The target is a DUF2190 family protein from Hyphomicrobiales.

Target sequence: MSNPSKSISPTLGVNLGAIYPPSDPLYNELPSLGTVVRAKNGRMYVLAQASAGIADNTTVILTEPAMTVAGGAGAWTTRSGALSTGDRAWVESNAI

Starting binder: QNHSYFNPEEMFYRILRAIIKKEDKGEISRKEAKQLLIKFFGGNFEDEDEALEIIEEERKEMQ

This is the structural model for those sequences.
Amino acid sequence: MSNPSKSISPTLGVNLGAIYPPSDPLYNELPSLGTVVRAKNGRMYVLAQASAGIADNTTVILTEPAMTVAGGAGAWTTRSGALSTGDRAWVESNAI
Amino acid sequence: QNHSYFNPEEMFYRILRAIIKKEDKGEISRKEAKQLLIKFFGGNFEDEDEALEIIEEERKEMQ
Repeated sequence: MSNPSKSISPTLGVNLGAIYPPSDPLYNELPSLGTVVRAKNGRMYVLAQASAGIADNTTVILTEPAMTVAGGAGAWTTRSGALSTGDRAWVESNAI
Repeated sequence: QNHSYFNPEEMFYRILRAIIKKEDKGEISRKEAKQLLIKFFGGNFEDEDEALEIIEEERKEMQ
């Protein structure tokens, strides 16, 4: 008999690899764009919305205050897979 | 204004309750509810049955 992993525990991590297209039932329920989390490896991630199509593992420019991302020589990198315009995803800080 | 802090406990319950409400309105199935919870929180569950138990326990609290 397994003990639930403290099913209401605040230590639950966010799946930083997920992509939320506009059709996702949770699209409008996600944390605010610009919300920051730190992965277990210490890297920072921010929730952002793609303003263009972006390939995986691609450097992006984060535009404030809308917190949108598009390919370019910015400070963040896609890690969740290729994004289409409107998709929401966590992007990784280039800072170590 | 952007919210700079992350509160995992608050976020967990907010997302969980949103999923439950969508299922109760018929917008998603029980299976979709389970899948959405697992998608948002990833490998924090031992299996899909744990996700369903969490959903049902929280639904009871909402009553």

All structures and effects on binding here are computed predictions, and none has been tested by experiment.

Trial 1. With the starting binder as the template, in which direction do F12M, I15E and I28R push predicted binding?

Prediction: Sharply downward, so the template stays. M12 reaches target G13 and V14, and R28 trades packing on target P25 for a salt bridge to E29. As the binder shifts, its K22 loses target P25. E15 puts a charge against the target's nonpolar L30 and P31, a plausible cost.

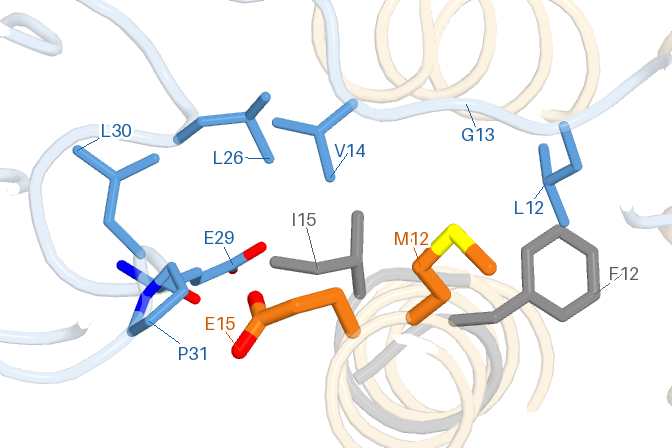
F12M and I15E near target G13, V14, E29, L30 and P31, with old side chains gray, new ones orange and target residues blue. Throughout, dashed lines are the polar contacts of just the one model drawn; the description keeps to bonds found in a majority of the models.

Trial 2. Is the R14Y, A18G, K39M variant predicted to strengthen or weaken binding?

Prediction: To weaken it greatly. No reliable complex emerges, so only the old contacts offer clues. Methionine cannot keep the salt bridge from binder K39 to target D24, and glycine removes the methyl group that rested on target E29. Binder R14 had hydrogen-bonded to the target backbone, but no single mutation can be blamed.

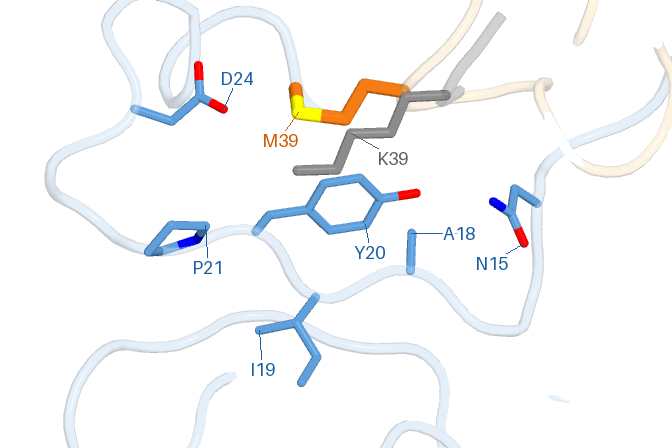
K39M beside target N15, A18, I19, Y20 and D24.

Trial 3. Which way does modeled binding move with H3E, A18N and I54L?

Prediction: Downward. N18 hydrogen-bonds to target E29, while binder R14 loses its bond to that residue's backbone, so one polar contact may merely replace another. L54 meets target I8, and E3 gives up the histidine's faint contact with target G34 and T35.

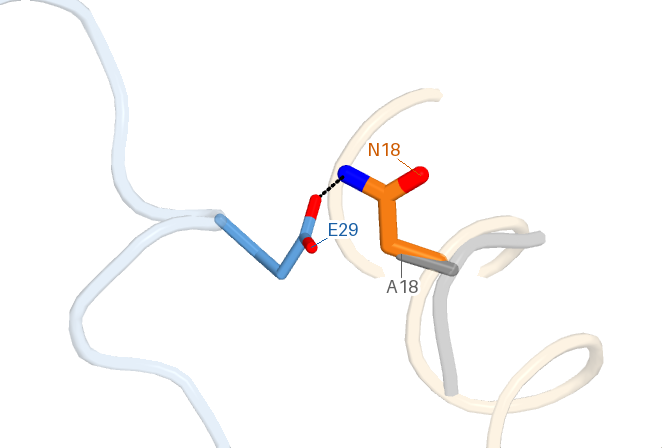
A18N next to target E29.

Trial 4. Which label fits Y13L, I15T and E50D together: beneficial, detrimental or neutral?

Prediction: Detrimental. Binder I15 lay against target E29, whereas the smaller, more polar T15 only grazes target L26. The salt bridge from binder K22 to E29 also disappears. These losses probably outweigh L13's new contact with target I8. D50 drops only a marginal contact with target S5.

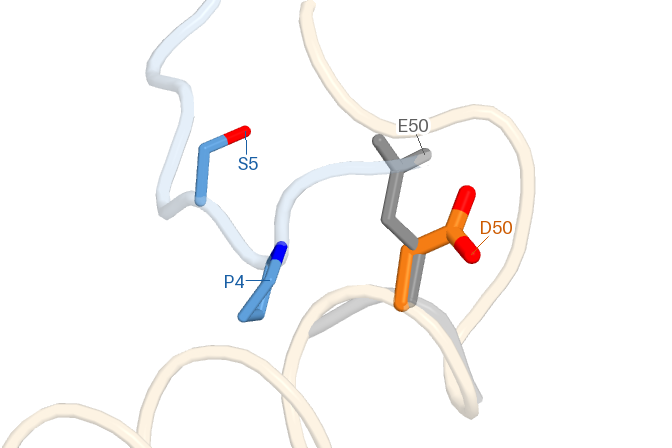
E50D with target P4 and S5.

Trial 5. In which direction do F6Y, L36V and N44D push predicted binding?

Prediction: Nowhere; it stays about level, and the template is kept. Y6 extends its packing from target V37 to V14, P31 and T35, and pairs its backbone with target V36. V36 in the binder still covers target P25 and L26. D44 lets go of target L12 and G13, so gain and loss may cancel.

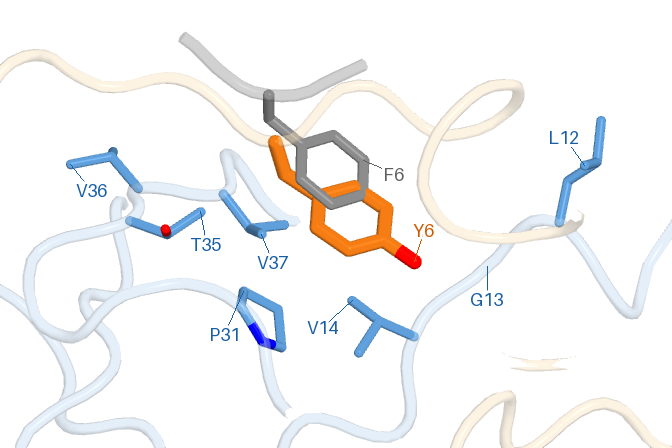
F6Y among target V14, P31, T35, V36 and V37.

Trial 6. Is the F6E, P8T, E50D variant expected to strengthen or weaken binding?

Prediction: Neither; it remains about the same. E6 loses the phenylalanine's packing against target V37, and binder R14 loses its bond to the backbone of target E29. T8 picks up target L12, perhaps in compensation, while D50 has no lasting contact. The template is unchanged.

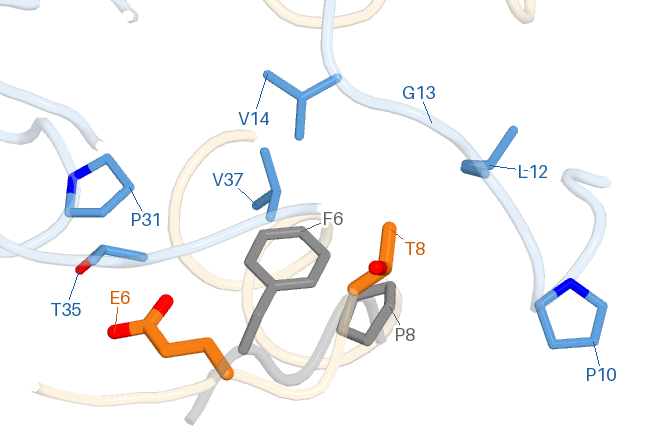
F6E and P8T near target L12, P31, T35 and V37.

Trial 7. Which way does modeled binding move with H3K, E9D and I15L?

Prediction: Downward. K3 gains packing on target V36 and a salt bridge to target E64, L15 still meets target E29, and position 9 stays unengaged. However, the binder repositions and its K22 stops packing against target P25. Leucine's different branching may contribute, though the contacts do not settle the cause.

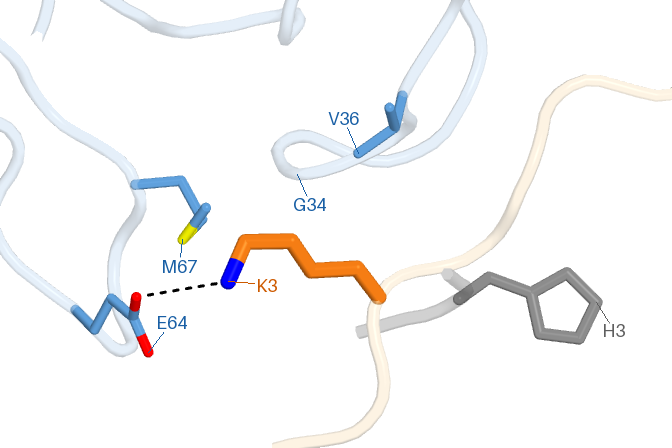
H3K near target V36 and E64, with the old binder overlaid on the new pose.

Trial 8. Are Y13V, L36F and E46T together beneficial, detrimental or neutral?

Prediction: Detrimental. Of these positions only 36 contacts the target, where the larger ring reaches Y20, D24 and L30 but leaves P25. Binder K22 also loses its hydrogen bond and packing with P25. The added bulk seems to displace the binder from this target loop.

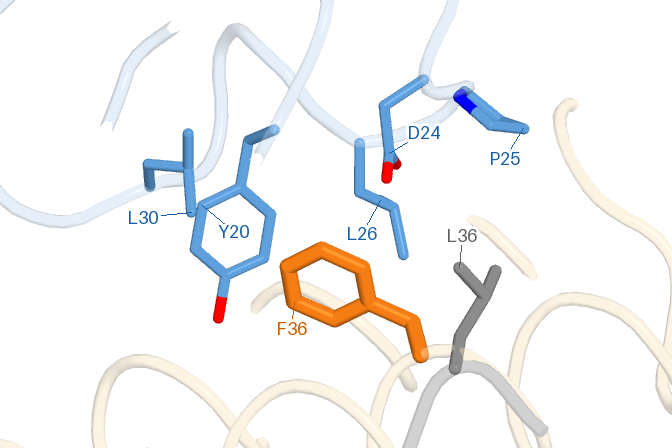
L36F against target Y20, D24, P25, L26 and L30.

Trial 9. In which direction do E9M, L36Y and N44Y push predicted binding?

Prediction: Downward. M9 finds target I8 and P10, and Y36 retains target P25 and L26. Y44 keeps target L12 but forfeits the asparagine's hydrogen bond to G13, and binder R14 loses its bond to target E29. Extra nonpolar contact apparently fails to repay these polar losses.

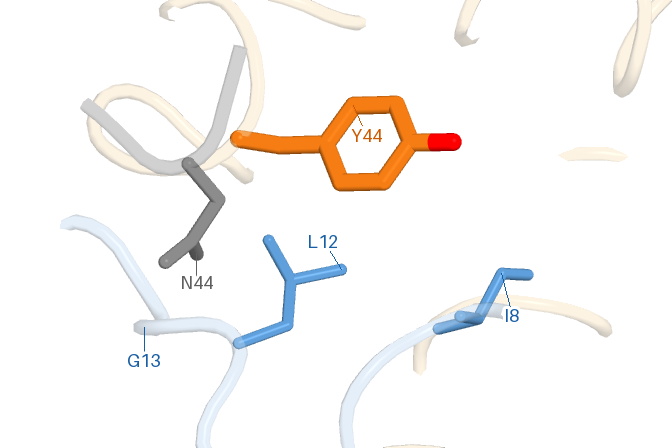
N44Y beside target I8, L12 and G13.

Trial 10. Is the E9I, F40H, E46Y variant predicted to strengthen or weaken binding?

Prediction: To weaken it greatly. Binder F40 sat among target V14, Y20, L30 and P31. H40 keeps Y20 and the backbone bond to target N15, but turns toward target L26 and D24, while binder K39 loses packing on target A18 and Y20. A polar ring may suit this hydrophobic patch poorly. I9 and Y46 make little or no contact.

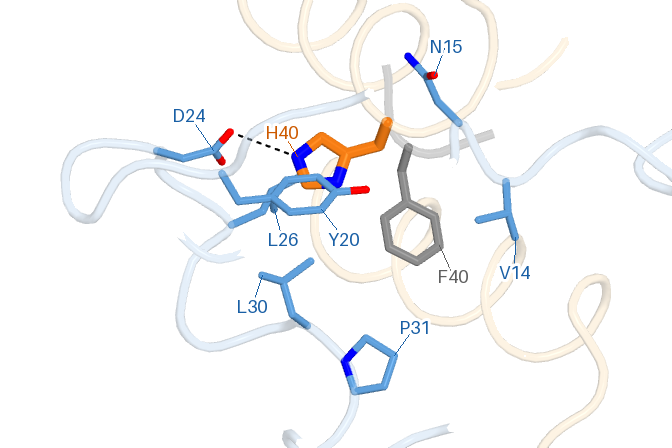
F40H among target V14, N15, Y20, D24, L30 and P31.

Trial 11. Which way does modeled binding move with P8F, K22N, L36W and I54Y?

Prediction: Downward. Binder K22 bridged target P25 and E29, whereas the short, uncharged N22 manages only a hydrogen bond to E29. W36 stays on target P25 and L26, and F8 and Y54 reach target I8 in a shifted pose. Losing the lysine's reach and charge is a likely cost.

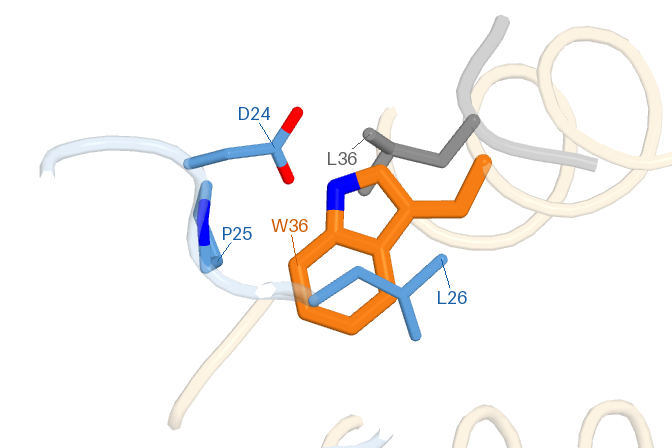
L36W beside target D24, P25 and L26.

Trial 12. Which label fits E9W, N44L and E53Y together: beneficial, detrimental or neutral?

Prediction: Neutral, so the template stands. L44 rests on target G13, but its side chain cannot hydrogen-bond as asparagine did. The binder shifts and the backbones of its G42 and G43 bond to G13 instead, which may compensate. W9 adds contact with target P10, and Y53 finds no steady partner.

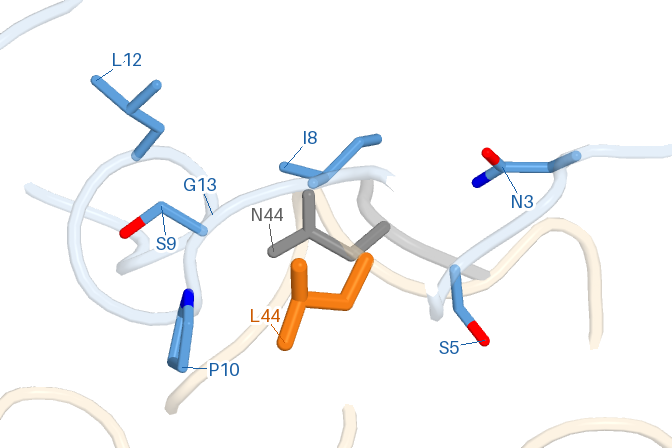
N44L near target P10, L12 and G13.

Trial 13. In which direction do S4N, I19L, F40V and G43E push predicted binding?

Prediction: Upward, and all four mutations enter the template. V40 gives up target V14, L30 and P31 but keeps Y20 and the backbone bond to N15. The binder resettles, bringing its M11 and F41 onto target V14 and its I15 onto target L26, where L19 also remains. N4 and E43 lack steady contacts. A smaller, still nonpolar residue at 40 may let its neighbors fit better, though its effect is not isolated.

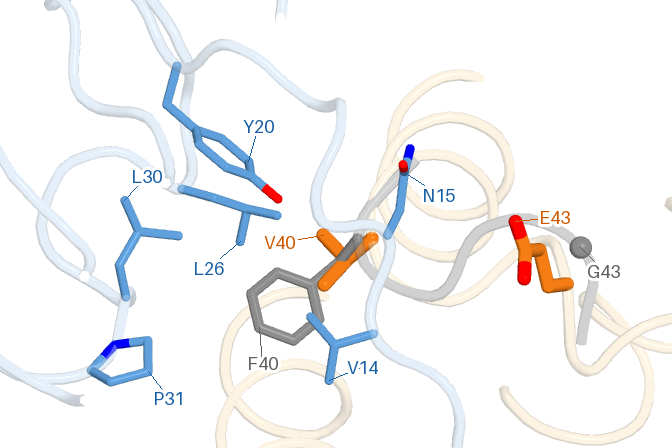
F40V and G43E with target V14, N15, Y20, L30 and P31.

Trial 14. On this new template, are F12M, I15V and L36V expected to strengthen or weaken binding?

Prediction: To weaken it greatly. M12 keeps target L12 but loses I8, and V15 keeps target L26 but loses E29. Binder V36 still touches target P25 and L26. Because L36V was part of a neutral set in trial 5, suspicion falls more on the other two mutations, although the template has since changed.

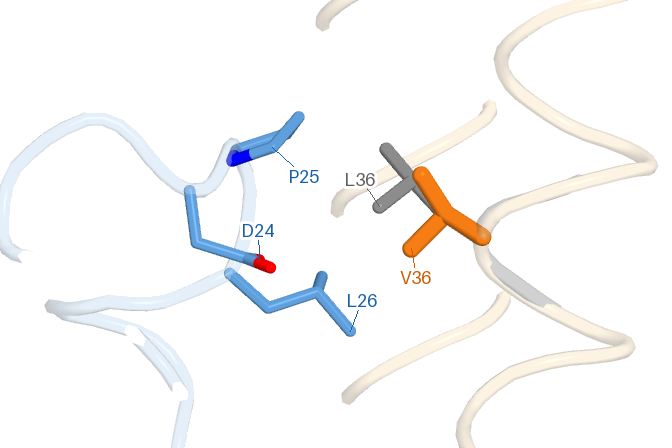
L36V against target D24, P25 and L26.

Trial 15. Which way does modeled binding move with E9A, K22G, L36Q and E46Y?

Prediction: Far downward. G22 loses everything the lysine had with target P25 and E29, and glycine may also loosen the helix. Polar Q36 no longer covers target L26, and binder I15 leaves target E29. With A9 and Y46 unengaged, the damage probably centers on this target loop.

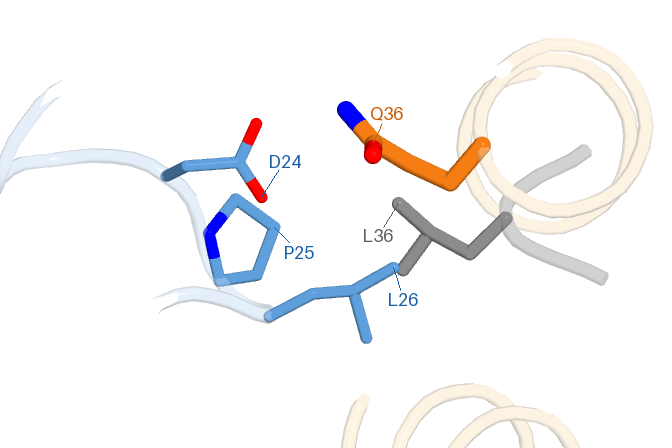
L36Q near target D24, P25 and L26.

Trial 16. Are R14Q, I15Y and F45N together beneficial, detrimental or neutral?

Prediction: Strongly detrimental. Y15 adds target L30 to the isoleucine's contacts, but the binder moves, and its K22 loses the hydrogen bond to target P25 and packing on E29. The ring may be too bulky here. N45 also surrenders target I8, while Q14 loses only glancing contacts.

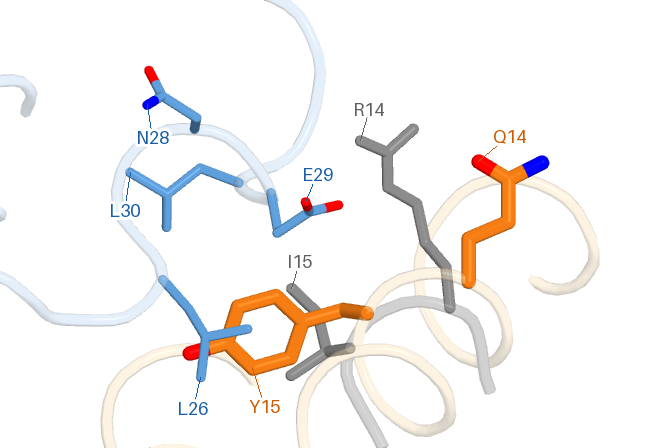
I15Y and R14Q beside target L26, N28, E29 and L30.

Trial 17. In which direction do L19V, F41Y, F45L and E46I push predicted binding?

Prediction: Downward. Y41 moves from target V14 to G13, L45 loses target I8, and binder N44 comes away from target L12 and G13. V19 keeps target L26, and I46 stays unengaged. Poorer coverage of the nonpolar stretch around target V14 is a reasonable explanation.

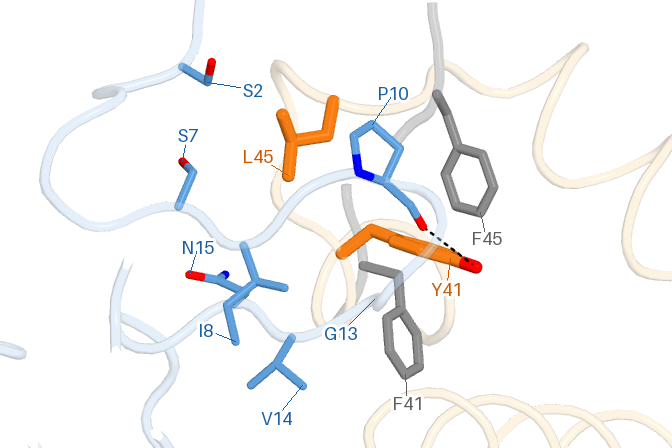
F41Y and F45L near target I8, G13 and V14.

Trial 18. Is the F6L, R14Y, E53K variant predicted to strengthen or weaken binding?

Prediction: To strengthen it, and all three mutations are kept. L6 retains target V14, T35 and V37 and adds P31 and W90. The backbones of binder N4 and L6 now hydrogen-bond to V36 on a target strand, while binder Y5 lies against target V36 and M44. Y14 packs against and hydrogen-bonds to target E29, which arginine only brushed. K53 has no steady contact, so positions 6 and 14 are the likelier contributors. R14Y also appeared in trial 2, which shows why a set's outcome cannot be assigned to each member.

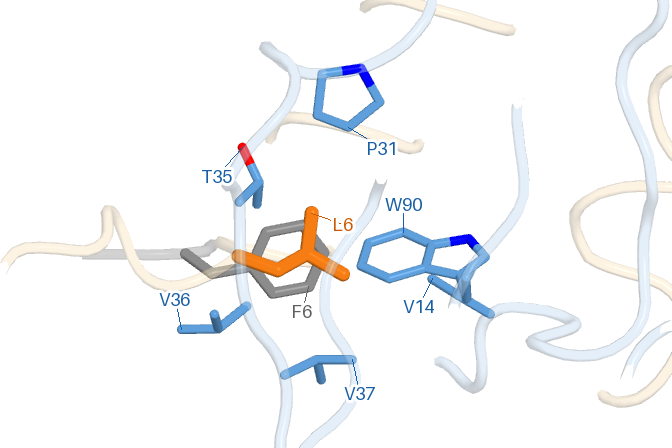
F6L among target V14, P31, T35, V36, V37 and W90.

The best design combines S4N, F6L, R14Y, I19L, F40V, G43E and E53K. Its interface is modeled with confidence, and it is predicted to bind far better than the starting binder.

Final binder: QNHNYLNPEEMFYYILRALIKKEDKGEISRKEAKQLLIKVFGENFEDEDEALKIIEEERKEMQ

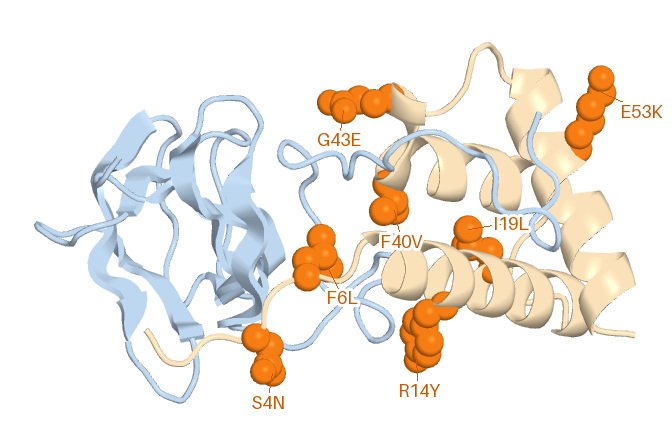
The whole final complex, with the target pale blue, the binder pale orange and side chains that differ from the start as orange spheres.

The predictions favor a binder that holds the target loop from D24 to E29. A long, positive K22 spans target P25 and E29, K39 pairs with target D24, and aliphatic residues at binder positions 15, 19 and 36 cover target L26. They also favor a compact nonpolar residue at 40 against target Y20, with binder M11 and F41 on target V14. Leucine at 6 suits the hydrophobic patch by target V37 and W90, alongside backbone pairing with target V36, and tyrosine at 14 offers target E29 both packing and a hydrogen bond.

Since mutations always came in groups, the cautions are inferences. Every set that replaced binder I15 or K22 fared worse, as did those that removed K39, placed histidine at 40, or put an aromatic or polar residue at 36. Position 44 appears more forgiving. New contacts at the edges, such as target I8 or E64, are not expected to make up for a looser hold on target P25 and E29.